Biochemist: The target is a DUF1905 domain-containing protein from the Patescibacteria group: MFIRSRSKIWLYSGDKAAWHFLTLSNVAAEKLKAAFKQPRRGWGSIPVIVQIGKSQWKTSVFPESKLGIFILPIKAKVRKVENIKHGRTVSFTIEVDRWK

The starting antibody Fv is: VH: EVQLVESGGGLVQPGGSLRLSCAASGYTLGLIFMNWVRQAPGKGLEWVGDINFEFGVINYNQNFKDRFTISRDKSKNTAYLQMNSLRAEDTAVYYCARAELDDDDDYSFKYWGQGTLVTVSS VL: DIQMTQSPSSLSASVGDRVTITCRASESVRELDDNDLNWFQQKPGKAPKLLIYSASSLESGVPSRFSGSGSGTDFTLTISSLQPEDFATYYCHQNTFSSSAFGQGTKVEIK

In silico complex, binder last:
């Protein structure tokens, strides 16, 4: 199944490095939750294929339970190729490649 | 420098339980995934599961059918492996390994503990 | 889940020989131009040690006689001139944010 979303890229600052994330829109998050029942042991990391511009790669969506959102890390290589910087709005598509 | 120390191994009877600990020390760089990996005597490495310390997201190897539970205590920088309903086939050295996910590289198991031996025998 | 198959299961070689170990993934581990494929060395009684990450990148402090190659599903670890300290078992490894898998290992014995 395919889910489209659009969000502003944001930073999470760790001890030494900053991470770049996208958040699934409320609509995208509800579509994901409706298509898959939450496993008894929790969501875990949800494997997806992500497409942004010309880049397509495998990664995972992380549930952030405090806020009830799903977040997606964007590796530095993709940001360089797609000329993506924090604060920019990014359109992306996720495909749940294989359900487990 | 990052160091990992496993503890809690020992001799246990079939059907018993043990809780293993993996205490980490040293500098934390980014998104940390603490992994449990086991190795039965004379056998290869088998991934048990992992936990992300920041978000608490846990992934399990399905072969263990919910007998093992992974958790962490962020204040102690420690991951745990709770093992229940132990069987002889669970006899192994249990390692923790840390994947460092930095901004520029794919993550890999760069840091390993020395391992702790679990023996399940009557 | 991705399964990793190594070949051979064991080998014997002399000091100075070129040694090649192969690893096949049951599905592609390629992400863009990178591959989520690592190689580990393990000596008896010790934890595994990372040699190669991202299929071909040499970990710091690892001798340059070790090299990795391949893409997609087929990968190779090469030791260009085997040394006595290279007696060990070698594992390929695939890692994602959701799962991880090791090959069954290749034991390298020095004649």
């Amino acid at each position: 199944m395919f889910i489209r979303s659009r969000s502003k890229i944001w930073l999470y600052s760790g001890d030494k490095a900053a991470w770049h994330f996208l958040t699934l829109s409320n609509v995208a998050a509800e579509k994901l939750k409706a298509a898959f029942k939450q496993p008894r042991r929790g969501w875990g990391s949800i494997p997806v294929i992500v497409q942004i511009g010309k880049s397509q790669w495998k990664t995972s969506v992380f549930p952030e339970s405090k806020l009830g959102i799903f977040i997606l890390p964007i590796k530095a290589k993709v940001r360089k190729v797609e000329n993506i910087k924090h604060g920019r709005t990014v359109s992306f598509t996720i495909e749940v490649d294989r359900w487990k | 420098e990052v160091q990992l120390v496993e503890s809690g191994g020992g001799l246990v009877q079939p059907g018993g339980s043990l809780r293993l600990s993996c205490a980490a020390s040293g500098y934390t760089l980014g998104l940390i995934f603490m992994n449990w990996v086991r190795q039965a005597p004379g056998k290869g490495l088998e991934w048990v599961g992992d936990i992300n310390f920041e978000f608490g997201v846990i992934n399990y190897n399905q072969n263990f059918k919910d007998r093992f539970t992974i958790s962490r205590d962020k204040s102690k920088n420690t991951a745990y492996l709770q093992m229940n309903s132990l069987r002889a086939e669970d006899t192994a050295v249990y390692y923790c390994a840390r994947a460092e996910l930095d901004d520029d590289d794919d993550y890999s198991f760069k840091y390993w503990g020395q391992g702790t031996l679990v023996t399940v025998s009557s | 889940d991705i399964q990793m198959t190594q070949s051979p299961s064991s080998l014997s070689a002399s000091v100075g020989d070129r040694v090649t170990i192969t690893c096949r993934a049951s599905e592609s581990v390629r992400e863009l131009d990178d591959n989520d494929l690592n190689w580990f060395q393990q000596k008896p009684g010790k934890a595994p040690k990372l040699l190669i990450y991202s299929a071909s990148s040499l970990e710091s402090g690892v001798p340059s006689r070790f090299s990795g190659s391949g893409s997609g599903t087929d990968f190779t670890l090469t030791i260009s001139s085997l040394q006595p300290e290279d007696f060990a078992t070698y594992y390929c490894h695939q890692n994602t944010f959701s799962s991880s898998a090791f090959g069954q290992g290749t034991k390298v014995e020095i004649k």

Where do they meet?

Structural biologist: On a strand surface that includes W19, W57 and F62, flanked by loop residues R40, R41 and K75 and a helix carrying K77 and R79. Antibody residues are marked HC or LC for heavy or light chain and numbered sequentially along each; unmarked residues are the target's. Every structure we discuss, and every gain, loss or tie, is a computational estimate rather than a measurement.

Biochemist: Does binding rise after LC L32I, in CDR-L1?

Structural biologist: No, it is predicted to fall sharply. Leucine packs against W57, whereas isoleucine only grazes Q56 and W57, and the salt bridge from LC D34 to K77 disappears. Branching close to the backbone probably fits this spot poorly. The starting sequence remains the working design.

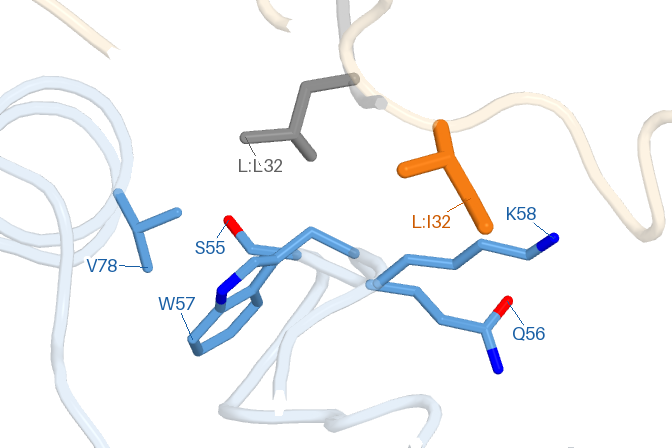
LC L32I near Q56 and W57, with the old side chain gray, the new one orange and target residues blue. Dashes in these pictures mark polar contacts in a single prediction; the text counts only contacts that most of the models share.

Biochemist: Will the target be bound less tightly after LC F97H, in CDR-L3?

Structural biologist: Yes, much less tightly in the prediction. Phenylalanine lies against T59, S60, F62 and P73, with its backbone hydrogen-bonded to S45. Histidine gains a hydrogen bond to T59 but loses P73 and the S45 bond. A smaller, polar ring seems a poor substitute, so phenylalanine stays.

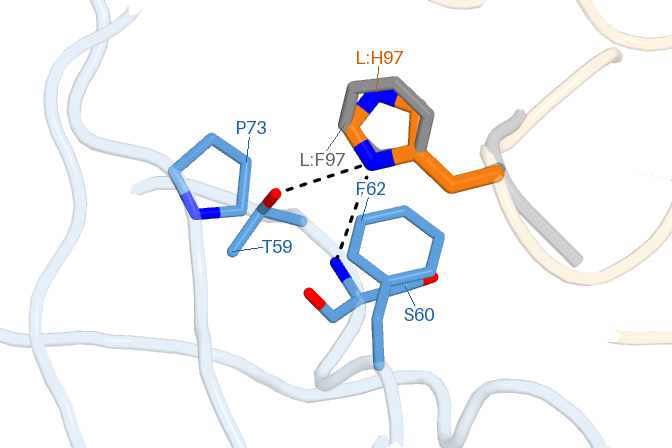
LC F97H beside T59, S60, F62 and P73.

Biochemist: True or false: with HC L101I in CDR-H3 and LC E27D in CDR-L1, the variant binds less well than the working design.

Structural biologist: False; it is predicted to bind about as well. HC I101 keeps the backbone hydrogen bond to W19 but loses leucine's packing there. LC D27 forms a salt bridge with K58, which the glutamate only brushed, while LC D33 loses its bridge to K77. These effects may cancel, but we can't separate the edits. Neither is kept.

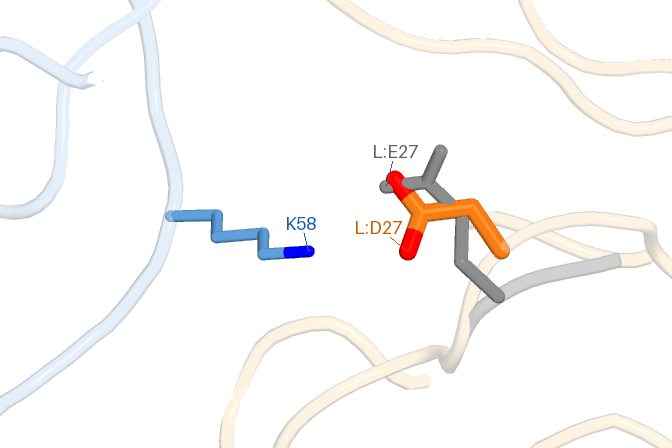
LC E27D beside K58.

Biochemist: What's the binding outcome of HC D104S, in CDR-H3?

Structural biologist: A predicted improvement. Aspartate hardly touches A76 and serine has no steady target contact, so direct contacts don't explain it. Elsewhere, LC E31 gains packing on W57 and LC F97 loses T59. Removing an unpaired charge from a run of aspartates may ease repulsion within the loop. This becomes the working design.

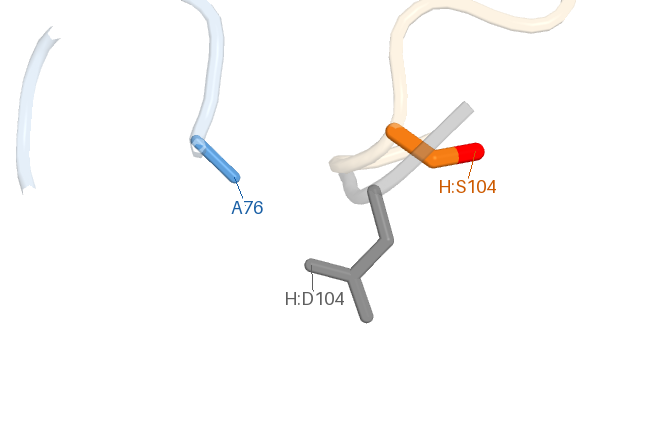
HC D104S near A76.

Biochemist: Consider LC D33Y, in CDR-L1. Does it raise, lower or preserve binding?

Structural biologist: It lowers predicted binding. Aspartate forms a salt bridge with K77, while tyrosine finds no stable partner. Giving up a complementary charge for an unused ring is the likely cost, and aspartate stays.

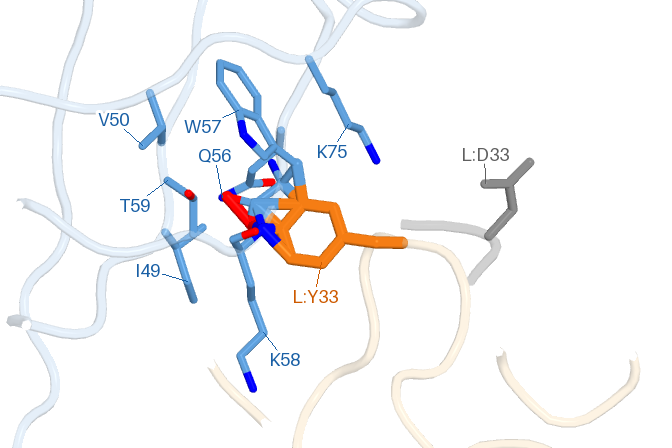
LC D33Y near W57, K58 and K75, with the old binder laid onto the new pose.

Biochemist: Does binding rise with LC F97H now that HC S104 is in place?

Structural biologist: No, the computed binding again drops steeply. This time histidine keeps the backbone bond to S45 and touches T59 and S60, but loses F62. The salt bridge from HC D105 to K75 also goes. The lost contacts differ between the two backgrounds, yet both results suggest a preference for the larger, nonpolar ring, which we retain.

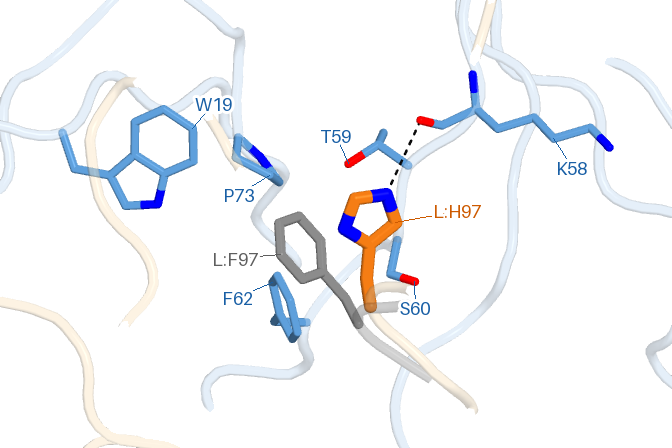
LC F97H among W19, T59, S60, F62 and P73.

Biochemist: Will the target be held less tightly after HC L29Y, in CDR-H1?

Structural biologist: Yes, less tightly, according to the model. Leucine only skims D15 in the working design, and tyrosine only skims K16. Over in CDR-H3, HC D103 gains contacts with W19 and H20 while HC D105 loses its bridge to K75. The local contacts offer no clear explanation, and the edit is dropped.

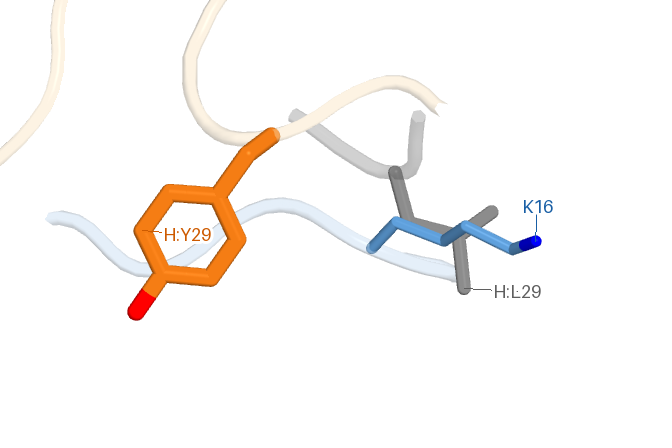
HC L29Y near K16, with the old binder laid onto the new pose.

Biochemist: True or false: with HC D105S, in CDR-H3, the antibody no longer binds as well as the working design.

Structural biologist: False; predicted binding is about the same. Aspartate packs against K75 and forms a salt bridge with it, and serine does neither. Perhaps the bridge barely repays the cost of taking both charges out of water. The working design is unchanged.

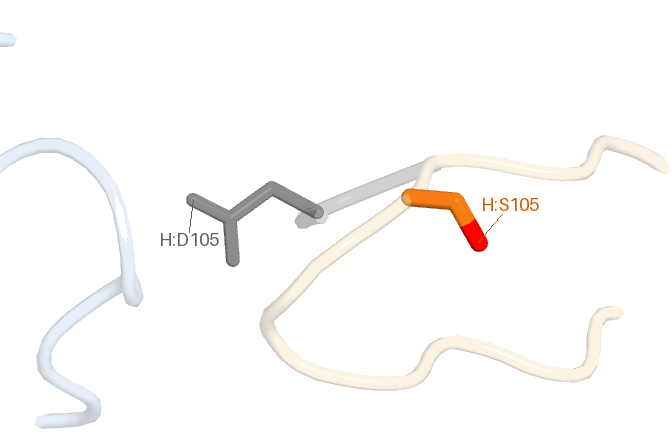
HC D105S, with the old binder laid onto the new pose and no target residue close enough to draw.

Biochemist: What happens to binding with LC E31N, in CDR-L1?

Structural biologist: It is predicted to improve. Glutamate lies against W57, K58 and K75, forming a salt bridge with K75. Asparagine keeps the K58 packing and hydrogen-bonds to that residue's backbone, and the backbone of LC R30 now bonds to K58 too. The shorter, neutral amide appears to seat the loop against the strand, which may be worth more than the charge pair. It joins HC S104 in the working design.

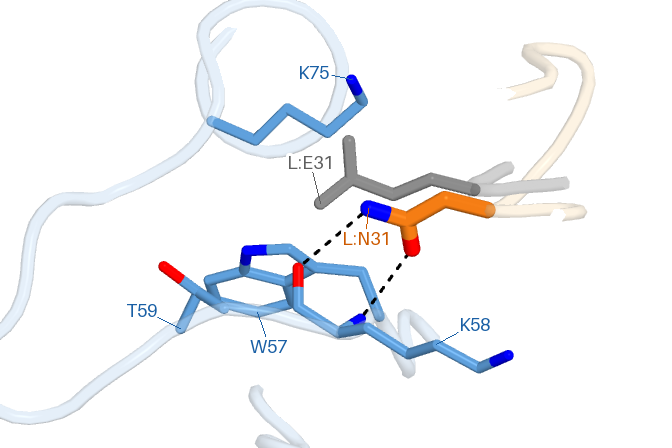
LC E31N beside W57, K58 and K75.

Biochemist: Take LC N31T at that same position. Does it raise, lower or preserve binding?

Structural biologist: It lowers it in the prediction. Threonine still hydrogen-bonds to the K58 backbone, but asparagine's packing on K58 is lost, as is the bond from LC R30. Farther off, HC L31 loses W19 and HC F55 loses F21. The hydrogen bond alone seems insufficient without asparagine's shape, so asparagine stays.

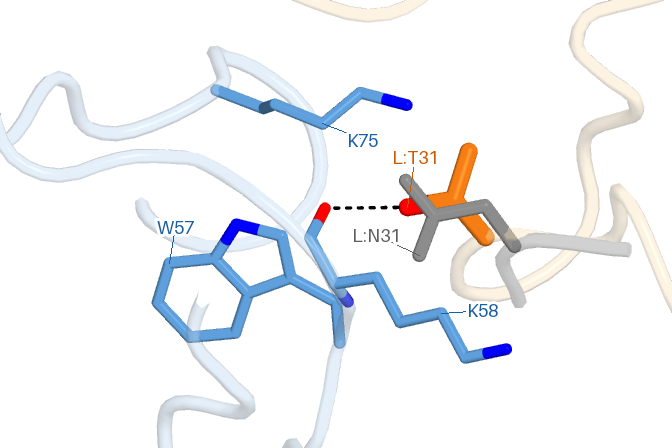
LC N31T beside W57, K58 and K75.

Biochemist: Does binding go up after LC S28N, also in CDR-L1?

Structural biologist: No, the estimate stays flat. Both residues hydrogen-bond to K58 through their own backbone, which probably explains why the side chain matters little. HC L101 picks up P73 without evident benefit, and serine is retained.

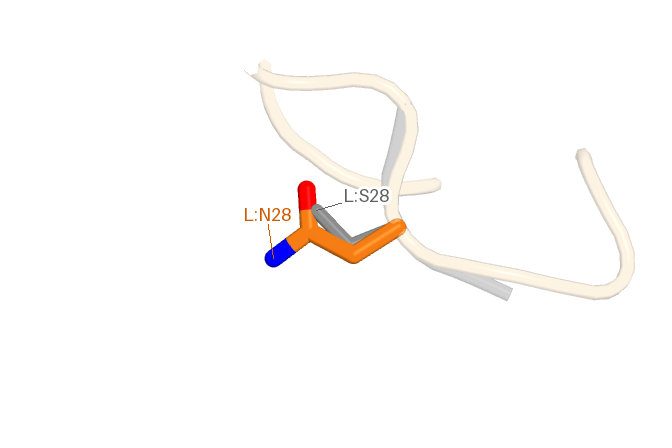
LC S28N, with no target residue close enough to draw.

Biochemist: Will the target be bound less tightly after HC D102I, in CDR-H3?

Structural biologist: No, about equally tightly, as modelled. Aspartate just grazes W19 and isoleucine makes no lasting contact, so the added hydrophobic surface apparently goes unused. HC E100 gains a salt bridge with K16, while LC S28 and LC R30 lose their bonds to K58. The edit isn't carried forward.

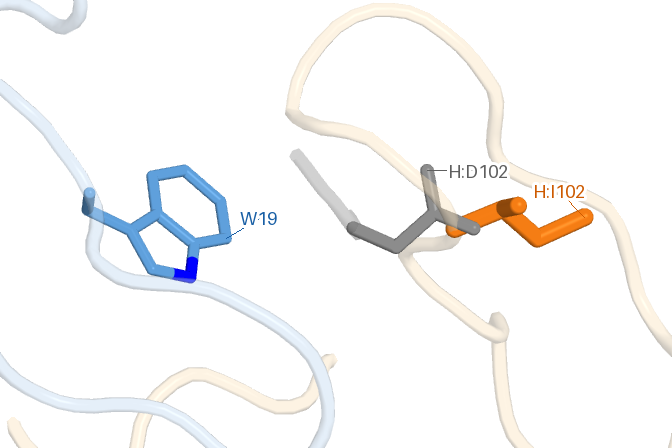
HC D102I near W19.

Biochemist: True or false: HC F55L, in CDR-H2, binds less well than the working design.

Structural biologist: False; it is expected to bind just about as well. Phenylalanine touches F21, F62, E64 and I71, whereas leucine reaches only F62 and E64. Meanwhile HC T28 gains a hydrogen bond to D15. A smaller hydrophobic side chain seems adequate here, but with no advantage, phenylalanine stays.

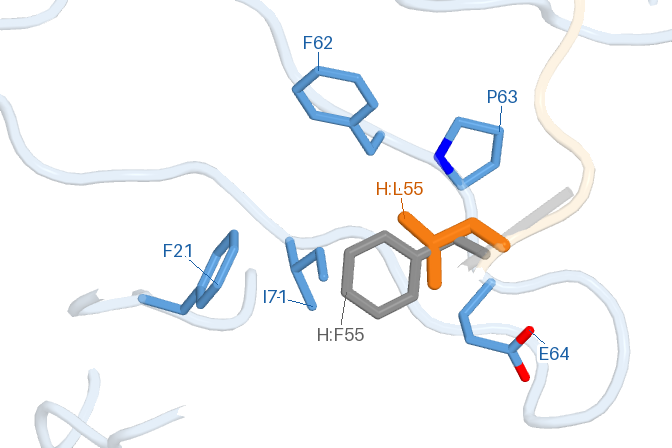
HC F55L among F21, F62, E64 and I71.

Biochemist: What's the binding outcome of LC S98R, in CDR-L3?

Structural biologist: A predicted reduction. Serine sits against S45, while arginine loses that contact and only brushes S60. Neighboring LC F97 also loses its backbone bond to S45. A long, positive side chain probably unsettles this close approach, especially on a target already rich in lysine and arginine. We keep serine.

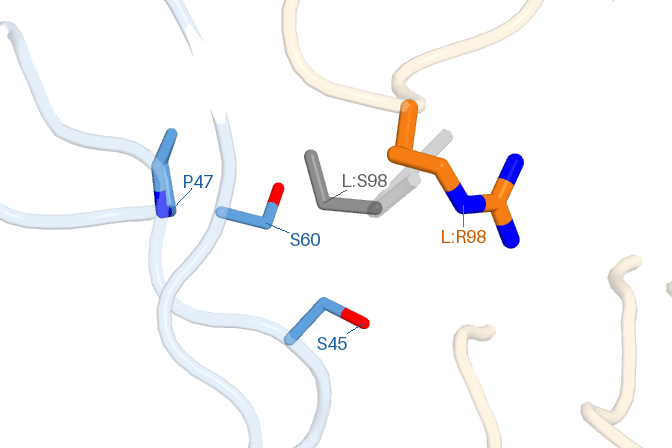
LC S98R near S45, P47 and S60.

Biochemist: Consider HC N52L in CDR-H2 together with LC L32F in CDR-L1. Do they raise, lower or preserve binding?

Structural biologist: They raise predicted binding. HC N52 has no steady contact, but leucine there packs against F62, although HC F55 loses F21 and F62. LC L32 touches W57 and K75, whereas phenylalanine leaves W57 and spreads across S55, K75, K77, V78 and V81. Both edits plausibly bury more nonpolar surface, but neither can take the credit alone. Both enter the working design.

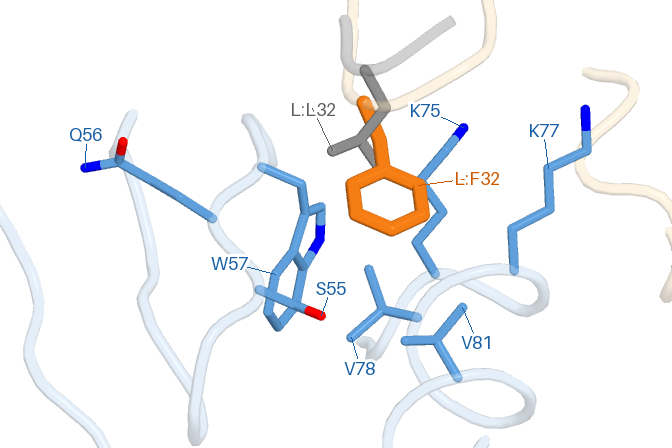
LC L32F among S55, W57, K75, K77, V78 and V81.

Biochemist: Which design is best overall?

Structural biologist: That one, carrying HC N52L, HC D104S, LC E31N and LC L32F. It is predicted to bind far better than the start, with a confidently modelled interface.

Its sequence is: VH: EVQLVESGGGLVQPGGSLRLSCAASGYTLGLIFMNWVRQAPGKGLEWVGDILFEFGVINYNQNFKDRFTISRDKSKNTAYLQMNSLRAEDTAVYYCARAELDDSDDYSFKYWGQGTLVTVSS VL: DIQMTQSPSSLSASVGDRVTITCRASESVRNFDDNDLNWFQQKPGKAPKLLIYSASSLESGVPSRFSGSGSGTDFTLTISSLQPEDFATYYCHQNTFSSSAFGQGTKVEIK

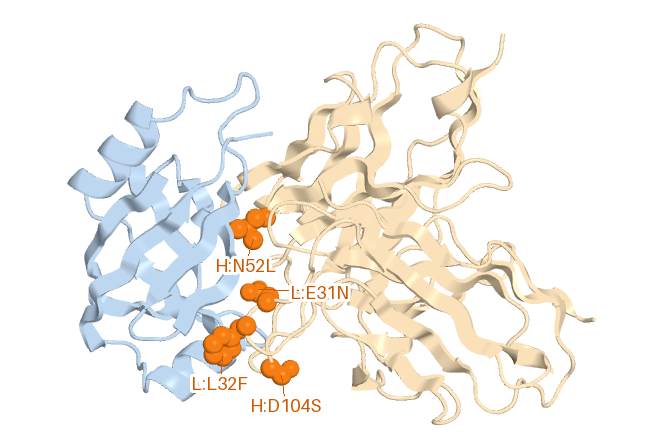
The whole final complex, with the target pale blue, the binder pale orange and side chains that differ from the start as orange spheres.

Biochemist: So what does this target want from a binder?

Structural biologist: The predictions favor nonpolar cover over W19, F62 and P73. Phenylalanine at LC 97 is the clearest preference, supported by HC L31, HC F33, HC L52 and HC L101, with phenylalanine or leucine at HC 55. They also favor asparagine at LC 31 against the K58 backbone and, as a pair with HC L52, phenylalanine at LC 32 reaching V78 and V81.

Around that core, the final model pairs HC D103 with R79 and LC D34 with K75 and K77, and places HC N59 at S45 and the heavy-chain framework at R40 and R41, though no variant tests those positions. Acidic residues need judging individually: aspartate is preferred to tyrosine at LC 33, dispensable at HC 105 and less favorable than serine at HC 104. The predictions argue against histidine at LC 97, isoleucine at LC 32, threonine at LC 31, arginine at LC 98 and tyrosine at HC 29, and give no reward for bulk that finds nothing to pack against.